# Editing a minibinder against the copper-sensing transcriptional repressor CsoR

Target, CsoR from Bacteria candidate phyla: MAQNHANRDKAVINFKKAQTHLARIQKMLSEDAYCVDIMQQNLAVIGLLKSAHKMLMEDHLHSCFQSAMQSDDNKVKSKMTDEILTVMNLLNR

Starting minibinder: MSRRERRRAYRRALRDFQNALRNALAASIAANDGDPESKRRARRARRRVLRRWDRFKRPLDEQ

Here is the predicted structure of the unmutated complex.
């Protein structure tokens, strides 16, 4: 069952868009572009990365997390839960 | 809604998601004995994680 391939594909697209935007920012810097314009492009990159992050988390929660929680191995369950908690804490720094 | 209220709602939604994760872990461990009721509770706890994630991500989108 190819669950959440759509989310993974959307995440890839968002990462590719962010990469293109970053290249544009580097070019703008080399041309001494107005810094507010550069900052607006940087905010667009941040938005794309946040969107990709949500897509990855959603994919993970529907797939790997569900499988891990149905395992009989408590170490697998605990590790998966701790990994998600860690990622959420890093997001809030 | 003020900026201060939005930050509080965000923190509350985050805490709820984290607690749902912890509850799903505990329910999953309790379900290792194979008891059908324990398995149903674990399944409900897993679904709650998904619902809390949906609530958490919406405040992020609704800036």
């Amino acid at each position: 069952m190819a669950q959440n391939h759509a989310n993974r594909d959307k995440a890839v697209i968002n990462f590719k868009k962010a990469q293109t935007h970053l290249a544009r920012i580097q070019k703008m810097l080399s041309e001494d572009a107005y810094c507010v314009d550069i900052m607006q492009q940087n905010l667009a990159v941040i938005g794309l990365l946040k969107s990709a992050h949500k897509m990855l988390m959603e994919d993970h929660l529907h797939s790997c997390f569900q499988s891990a929680m149905q395992s009989d191995d408590n170490k697998v369950k605990s590790k998966m839960t701790d990994e998600i908690l860690t990622v959420m804490n890093l997001l809030n720094r | 809604m003020s900026r201060r209220e939005r930050r509080r709602a965000y923190r509350r939604a985050l805490r709820d998601f984290q607690n749902a994760l912890r509850n799903a872990l505990a329910a999953s461990i309790a379900a290792n004995d194979g008891d059908p009721e324990s398995k149903r509770r674990a399944r409900r706890a897993r679904r709650r994680v998904l619902r809390r994630w949906d609530r958490f991500k919406r405040p992020l989108d609704e800036q």

The structures here were computed rather than measured, so every effect on binding is a prediction.

## L25N/I29M/V49L

With L25N/I29M/V49L in place, the binder was predicted to fall far short of the parent (the best design so far, here the starting one). In the parent, binder Leu25 lay against target Lys77, Ser78 and Thr81, Ile29 against target Asn74, and Val49 against target Phe65. The mutant could not be placed reliably and was dropped. Making Leu25 polar may have cost useful packing, but any of the edits could have been responsible.

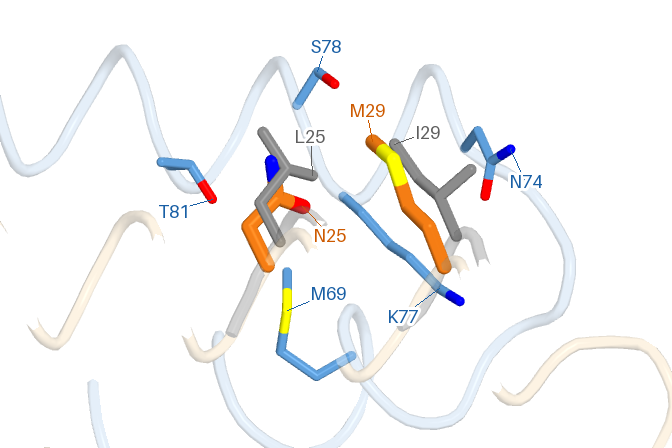
L25N and I29M, with old side chains in gray, new ones in orange, and target residues including Asn74, Lys77 and Thr81 in blue. The close-ups each come from a single predicted structure, whose polar contacts are dashed; the description keeps to bonds found in a majority of the models.

## N32K/R46S

For N32K/R46S, the predicted call was reduced binding. Binder Asn32 had hydrogen-bonded to target Asn74 and Lys77, whereas lysine found no lasting partner. Binder Arg46 had stretched across target Gln66, Met69 and Gln70, with a hydrogen bond to Gln66; the much shorter serine only grazed the first two. Either loss could explain the result, and the parent stayed.

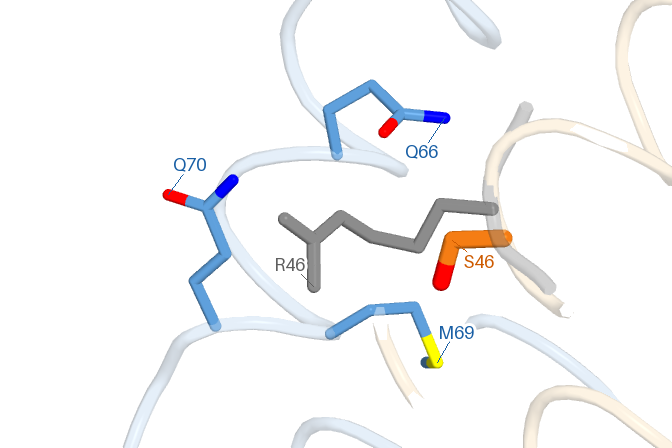
R46S beside target Gln66, Met69 and Gln70.

## I29D/V49I/F56L

Compared with the parent, the binder carrying I29D/V49I/F56L showed a large loss of predicted affinity. The edits put a charge where binder Ile29 had met target Asn74, added bulk beside target Phe65, and removed the ring that had covered target Met88 and Leu91. No dependable pose emerged to show which mattered, and none was kept.

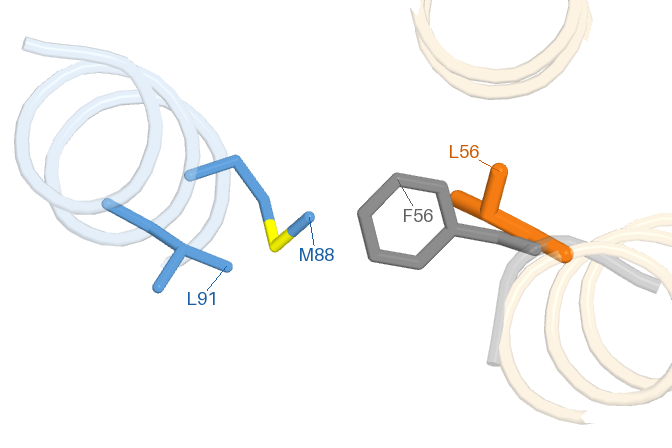
F56L laid onto the parent's pose, near target Met88 and Leu91.

## L25I/I29L

The thing to know about L25I/I29L is that it greatly weakened the modelled interaction. Both binder side chains kept their size and hydrophobicity, yet the binding mode became uncertain. That suggests the target surface from Asn74 to Thr81 is sensitive to where a side chain branches, although an effect on the binder's own helix is also possible.

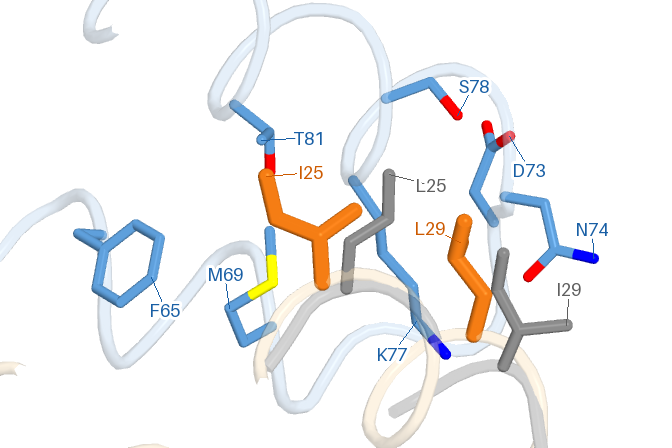
L25I and I29L superimposed on the parent's pose, with target Asn74, Lys77, Ser78 and Thr81.

## F17G/L25W/I29D

With F17G/L25W/I29D, the binder was predicted to underperform the parent badly, and it had no convincing pose. Binder Phe17 had sat among target Leu61, Ile84 and Met88. Glycine would leave that hydrophobic patch bare and tends to loosen a helix, but the bulky Trp25 and charged Asp29 on the binder were suspects too.

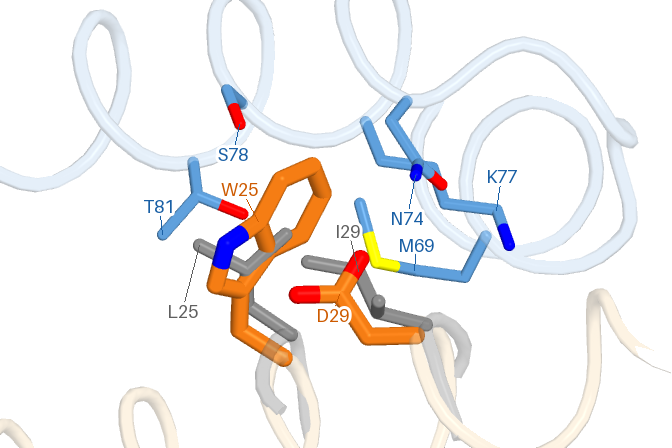
L25W and I29D on the parent's pose, near target Asn74, Lys77 and Thr81.

## L21Y/N32S

The prediction for L21Y/N32S was sharply reduced binding, with no trustworthy placement on the target. Binder Leu21 had nestled between target Phe65, Ile84 and Leu85, where tyrosine may have been too large or too polar. Serine at binder position 32 may also have been too short to keep the hydrogen bonds to target Asn74 and Lys77. The starting design remained the parent.

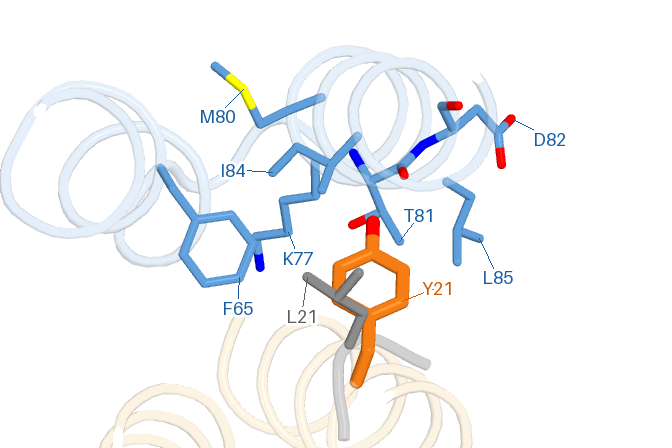
L21Y overlaid on the parent's pose, among target Phe65, Ile84 and Leu85.

## S28N/L60D

Relative to the parent, the S28N/L60D mutant gained predicted affinity, and it became the new parent. Binder Ser28 had hydrogen-bonded to target Lys77 and the backbone of Met69. Asn28 gave up those side-chain bonds but rested against both residues and kept its own backbone bond to Lys77. Neither leucine nor aspartate at binder position 60 held a steady contact, so the contacts did not clearly explain the gain.

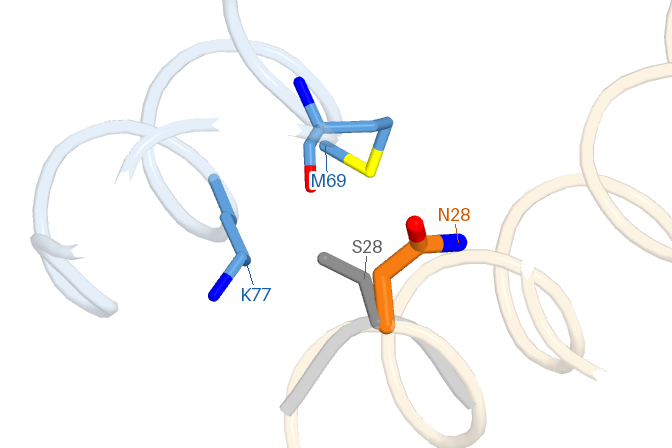
S28N with target Met69 and Lys77.

## F17I/N32Y

The main point about F17I/N32Y is that it severely weakened the predicted interaction, leaving the pose unresolved. Isoleucine kept binder position 17 hydrophobic but may not have spanned target Leu61, Ile84 and Met88 as the ring had. Tyrosine, meanwhile, replaced the compact amide that had bridged target Asn74 and Lys77. Both edits were discarded.

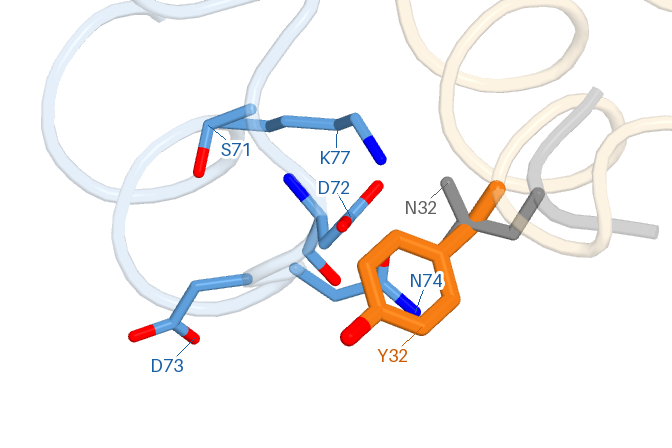
N32Y laid onto the parent's pose, near target Asp72, Asn74 and Lys77.

## L25Y/N28V

With L25Y/N28V in place, the binder fared far worse than the parent in the modelling and could not be docked with confidence. Binder Leu25 and Asn28 had both leaned on target Lys77. A large ring and a β-branched valine, a helical turn apart, plausibly spoiled that shared fit.

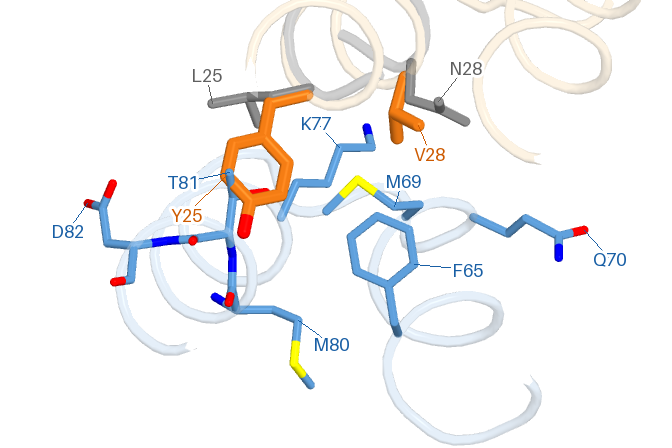
L25Y and N28V on the parent's pose, with target Met69, Lys77 and Thr81.

## F56Y/P59A

For F56Y/P59A, the predicted call was enhanced binding, and both edits were carried forward. The contacts offered little explanation. Binder Tyr56 kept target Met88 but lost Leu91, binder Leu14 slipped off Met88, and binder Arg46 lost its hydrogen bond to target Gln66. Binder position 59 had no stable contact before or after. Removing its proline may have steadied the end of the second helix, though that edit was never tested alone.

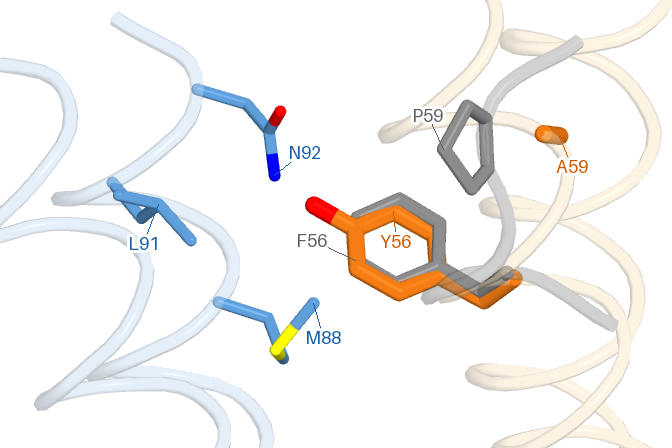
F56Y and P59A with target Met88, Leu91 and Asn92.

## N28Y/W53H

Against the parent, the binder carrying N28Y/W53H showed a steep drop in computed affinity and no reliable pose. Binder Trp53 had covered target Lys54, Met57, Glu58, Leu61 and Met88, a broad surface for the smaller, more polar histidine to fill. Tyrosine in place of binder Asn28, beside target Met69 and Lys77, could equally have done the damage.

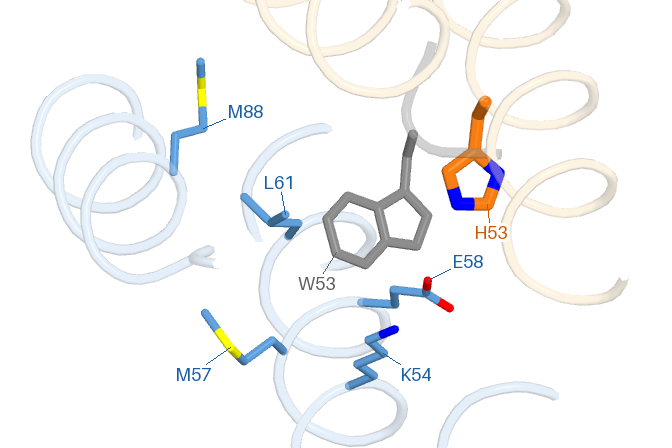
W53H with target Lys54, Met57, Glu58, Leu61 and Met88.

## N28Y/N32H/D61N

What matters about N28Y/N32H/D61N is that it greatly weakened the modelled interaction. Binder Tyr28 still touched target Met69 and Lys77 but lacked the backbone hydrogen bond, and His32 lost the bonds to target Asn74 and Lys77. At binder position 61, a salt bridge to target Lys54 became a hydrogen bond. Binder Arg46 and Val49 also shed packing, which new contacts from its Tyr10 and Leu14 apparently could not offset.

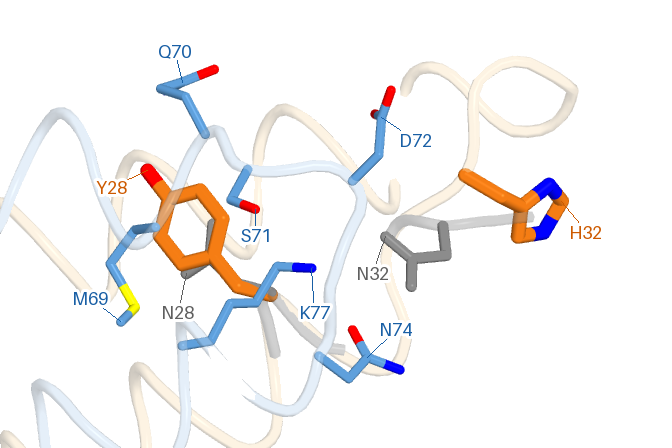
N28Y and N32H near target Met69, Asn74 and Lys77.

## Y10H/R22M

With Y10H/R22M, the binder was predicted to trail the parent by a wide margin. Binder Tyr10 had hydrogen-bonded to target Asn92, while histidine made no consistent contact. Binder Arg22 had lain on target Leu85, while methionine only brushed target Met88. These modest losses did not fully account for so large a drop.

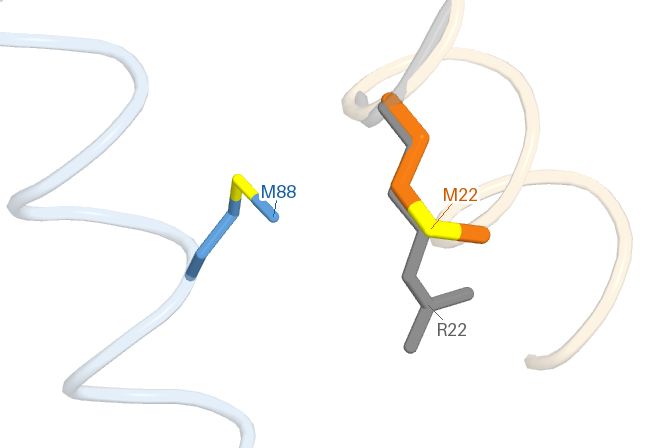
R22M near target Met88, with the parent laid onto the mutant's pose.

## Y10F/Q18K/W53Y

The prediction for Y10F/Q18K/W53Y was stronger binding, and this mutant became the parent. Binder Phe10 rested on target Asn92 instead of hydrogen-bonding to it, and binder Tyr56 picked up a bond to that residue. Binder Lys18 preserved glutamine's contacts with target Leu85 and Asn89. Binder Tyr53 held target Met57, Glu58 and Leu61 but released Lys54 and Met88.

Elsewhere, binder Lys57 settled against target Lys54, and binder Arg22 left target Leu85. The gain may have come from this rearrangement as a whole; no single edit could be credited.

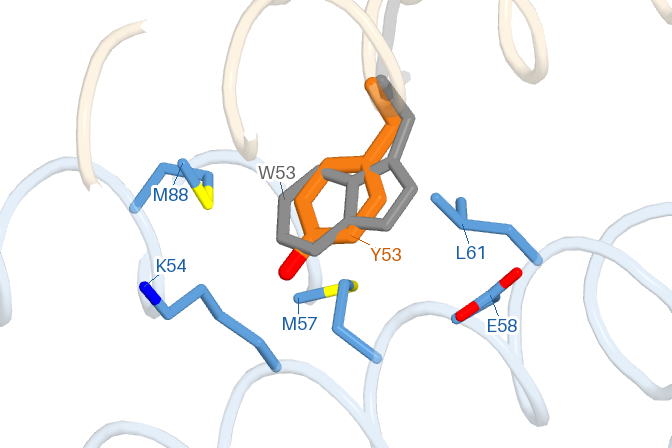
W53Y among target Lys54, Met57, Glu58, Leu61 and Met88.

## L21N/A24F

Compared with the parent, the L21N/A24F mutant showed a large loss of predicted affinity. Binder Asn21 stayed against target Ile84 and Leu85 and bonded to the backbone of Thr81, but lost leucine's contact with Phe65. Binder Phe24 pressed on target Phe65 and Met69, which alanine had scarcely reached, while binder Arg46 lost packing on target Gln66 and Gln70.

Even new hydrogen bonds from binder Asn28 and Asn32 did not rescue it. Burying an amide in a hydrophobic patch, or crowding it with a new ring, probably cost more.

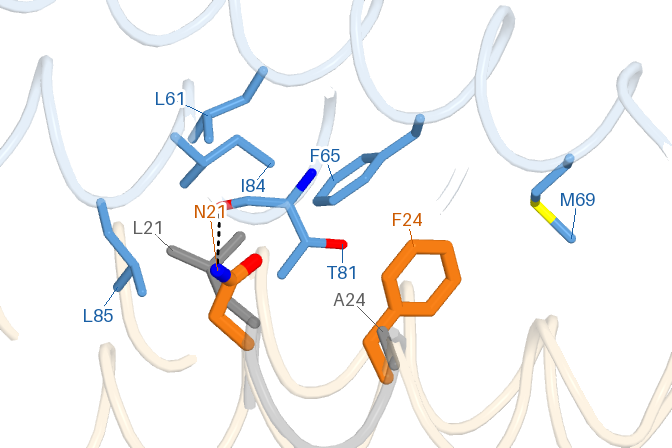
L21N and A24F with target Phe65, Met69, Thr81, Ile84 and Leu85.

## F10I/K57E

The thing to know about F10I/K57E is that it weakened the predicted interaction. Binder Lys57 had formed a salt bridge with target Glu58; glutamate still touched target Lys54 but put two negative charges close together. Binder Ile10 also lost the contact with target Asn92, and binder Asn28 its backbone bond to target Lys77. Repulsion was a likely contributor, though it was not isolated.

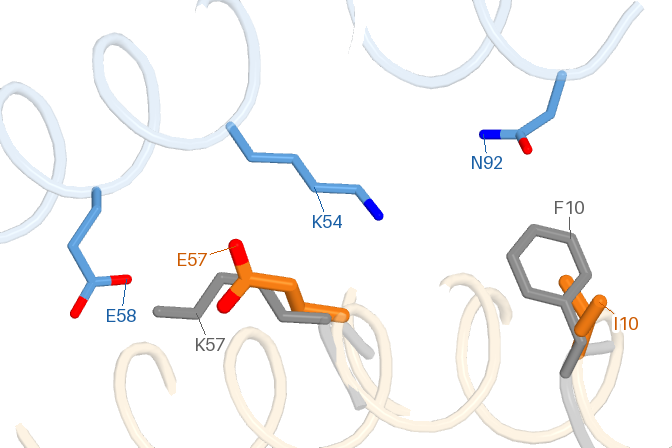
K57E and F10I with target Lys54, Glu58 and Asn92.

## L14F/Y53F

With L14F/Y53F in place, the binder roughly matched the parent in predicted binding, and the parent was retained. Binder Phe14 added target Met88 and Asn89 to leucine's contact with Asn92. Binder Phe53 kept tyrosine's partners and added target Lys54. The hydroxyl therefore seemed dispensable and the extra packing of little value, unless the two edits cancelled out.

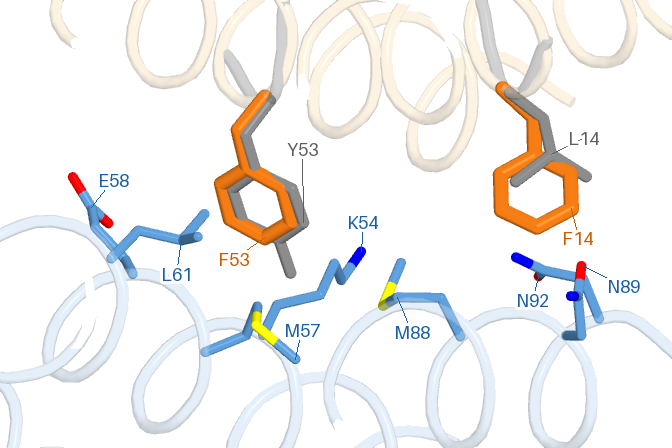
Y53F and L14F with target Met57, Leu61, Met88, Asn89 and Asn92.

## N28E/D54H

For N28E/D54H, the predicted call was reduced binding. Histidine removed the like-charge pairing of binder Asp54 with target Glu58 and lay against that residue, which looked favorable. Binder Glu28, however, lost the backbone hydrogen bond to target Lys77 while still touching it and Met69. That may have outweighed any relief, although contacts from binder Arg22, Leu25 and Arg46 shifted too.

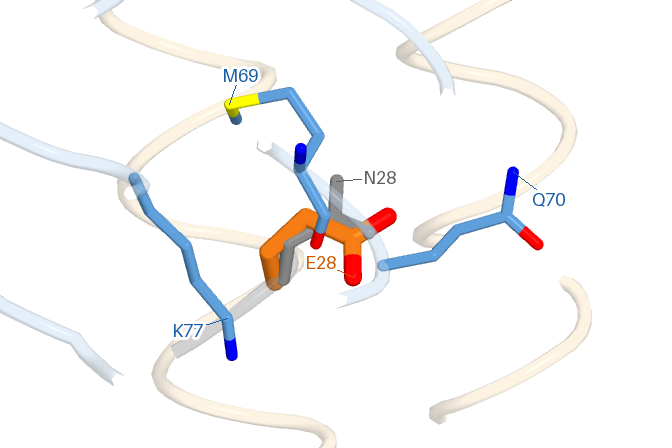
N28E beside target Met69, Gln70 and Lys77.

## F10L/Y56M

Relative to the parent, the binder carrying F10L/Y56M lost predicted affinity and was set aside. Binder Leu10 no longer held target Asn92, and binder Met56 stayed on target Met88 but could not replace tyrosine's hydrogen bond to Asn92. Losing both contacts probably mattered more than the new packing of binder Asp60 on target Lys54.

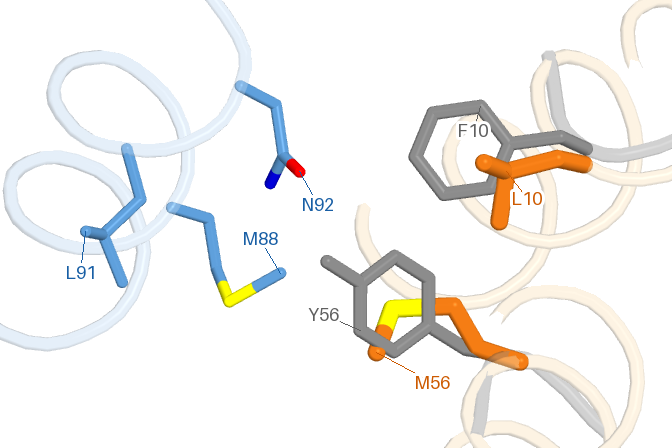
Y56M and F10L with target Met88, Leu91 and Asn92.

## Y10F/Q18K/S28N/W53Y/F56Y/P59A/L60D together

The best design combined S28N/L60D, F56Y/P59A and Y10F/Q18K/W53Y. It was predicted to bind far better than the starting design, with a confidently modelled interface.

Final sequence: MSRRERRRAFRRALRDFKNALRNALAANIAANDGDPESKRRARRARRRVLRRYDRYKRADDEQ

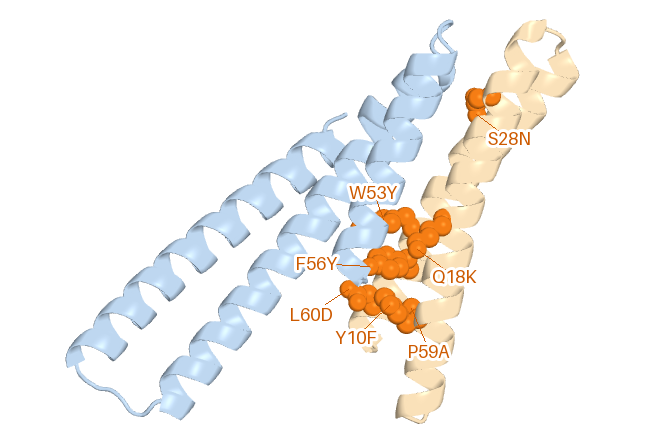
The whole final complex, with the target pale blue, the binder pale orange, and side chains that differ from the start as orange spheres.

## What CsoR wants from a binder

Every mutant carried several edits, so preferences at single positions are inferences. The predictions favored a hydrophobic center, with binder Phe17, Leu21, Val49 and Leu50 covering target Leu61, Phe65, Ile84, Leu85 and Met88. They also favored leaving binder Leu25 and Ile29 alone, since even exchanging those isomers was costly.

Around target Met69, Asn74 and Lys77, the models preferred compact amides at binder positions 28 and 32, with the long Arg46 alongside. Near target Asn92, they preferred a six-membered aromatic ring at binder position 10 and tyrosine at 56, with alanine rather than proline at 59. Tyrosine or phenylalanine suited binder position 53. Binder Lys18 supplied a hydrogen bond to target Asn89, and complementary charges paired binder Lys57 with target Glu58, and binder Asp60 and Asp61 with target Lys54.

On the binder, the predictions argued against polar residues at 21 or 25, losing the ring at 17, bulky replacements at 28 or 32, and a negative charge at 57. Added contacts alone did not ensure better predicted binding; the favored designs all kept the hydrophobic center and the hydrogen bonding to target Asn74 and Lys77.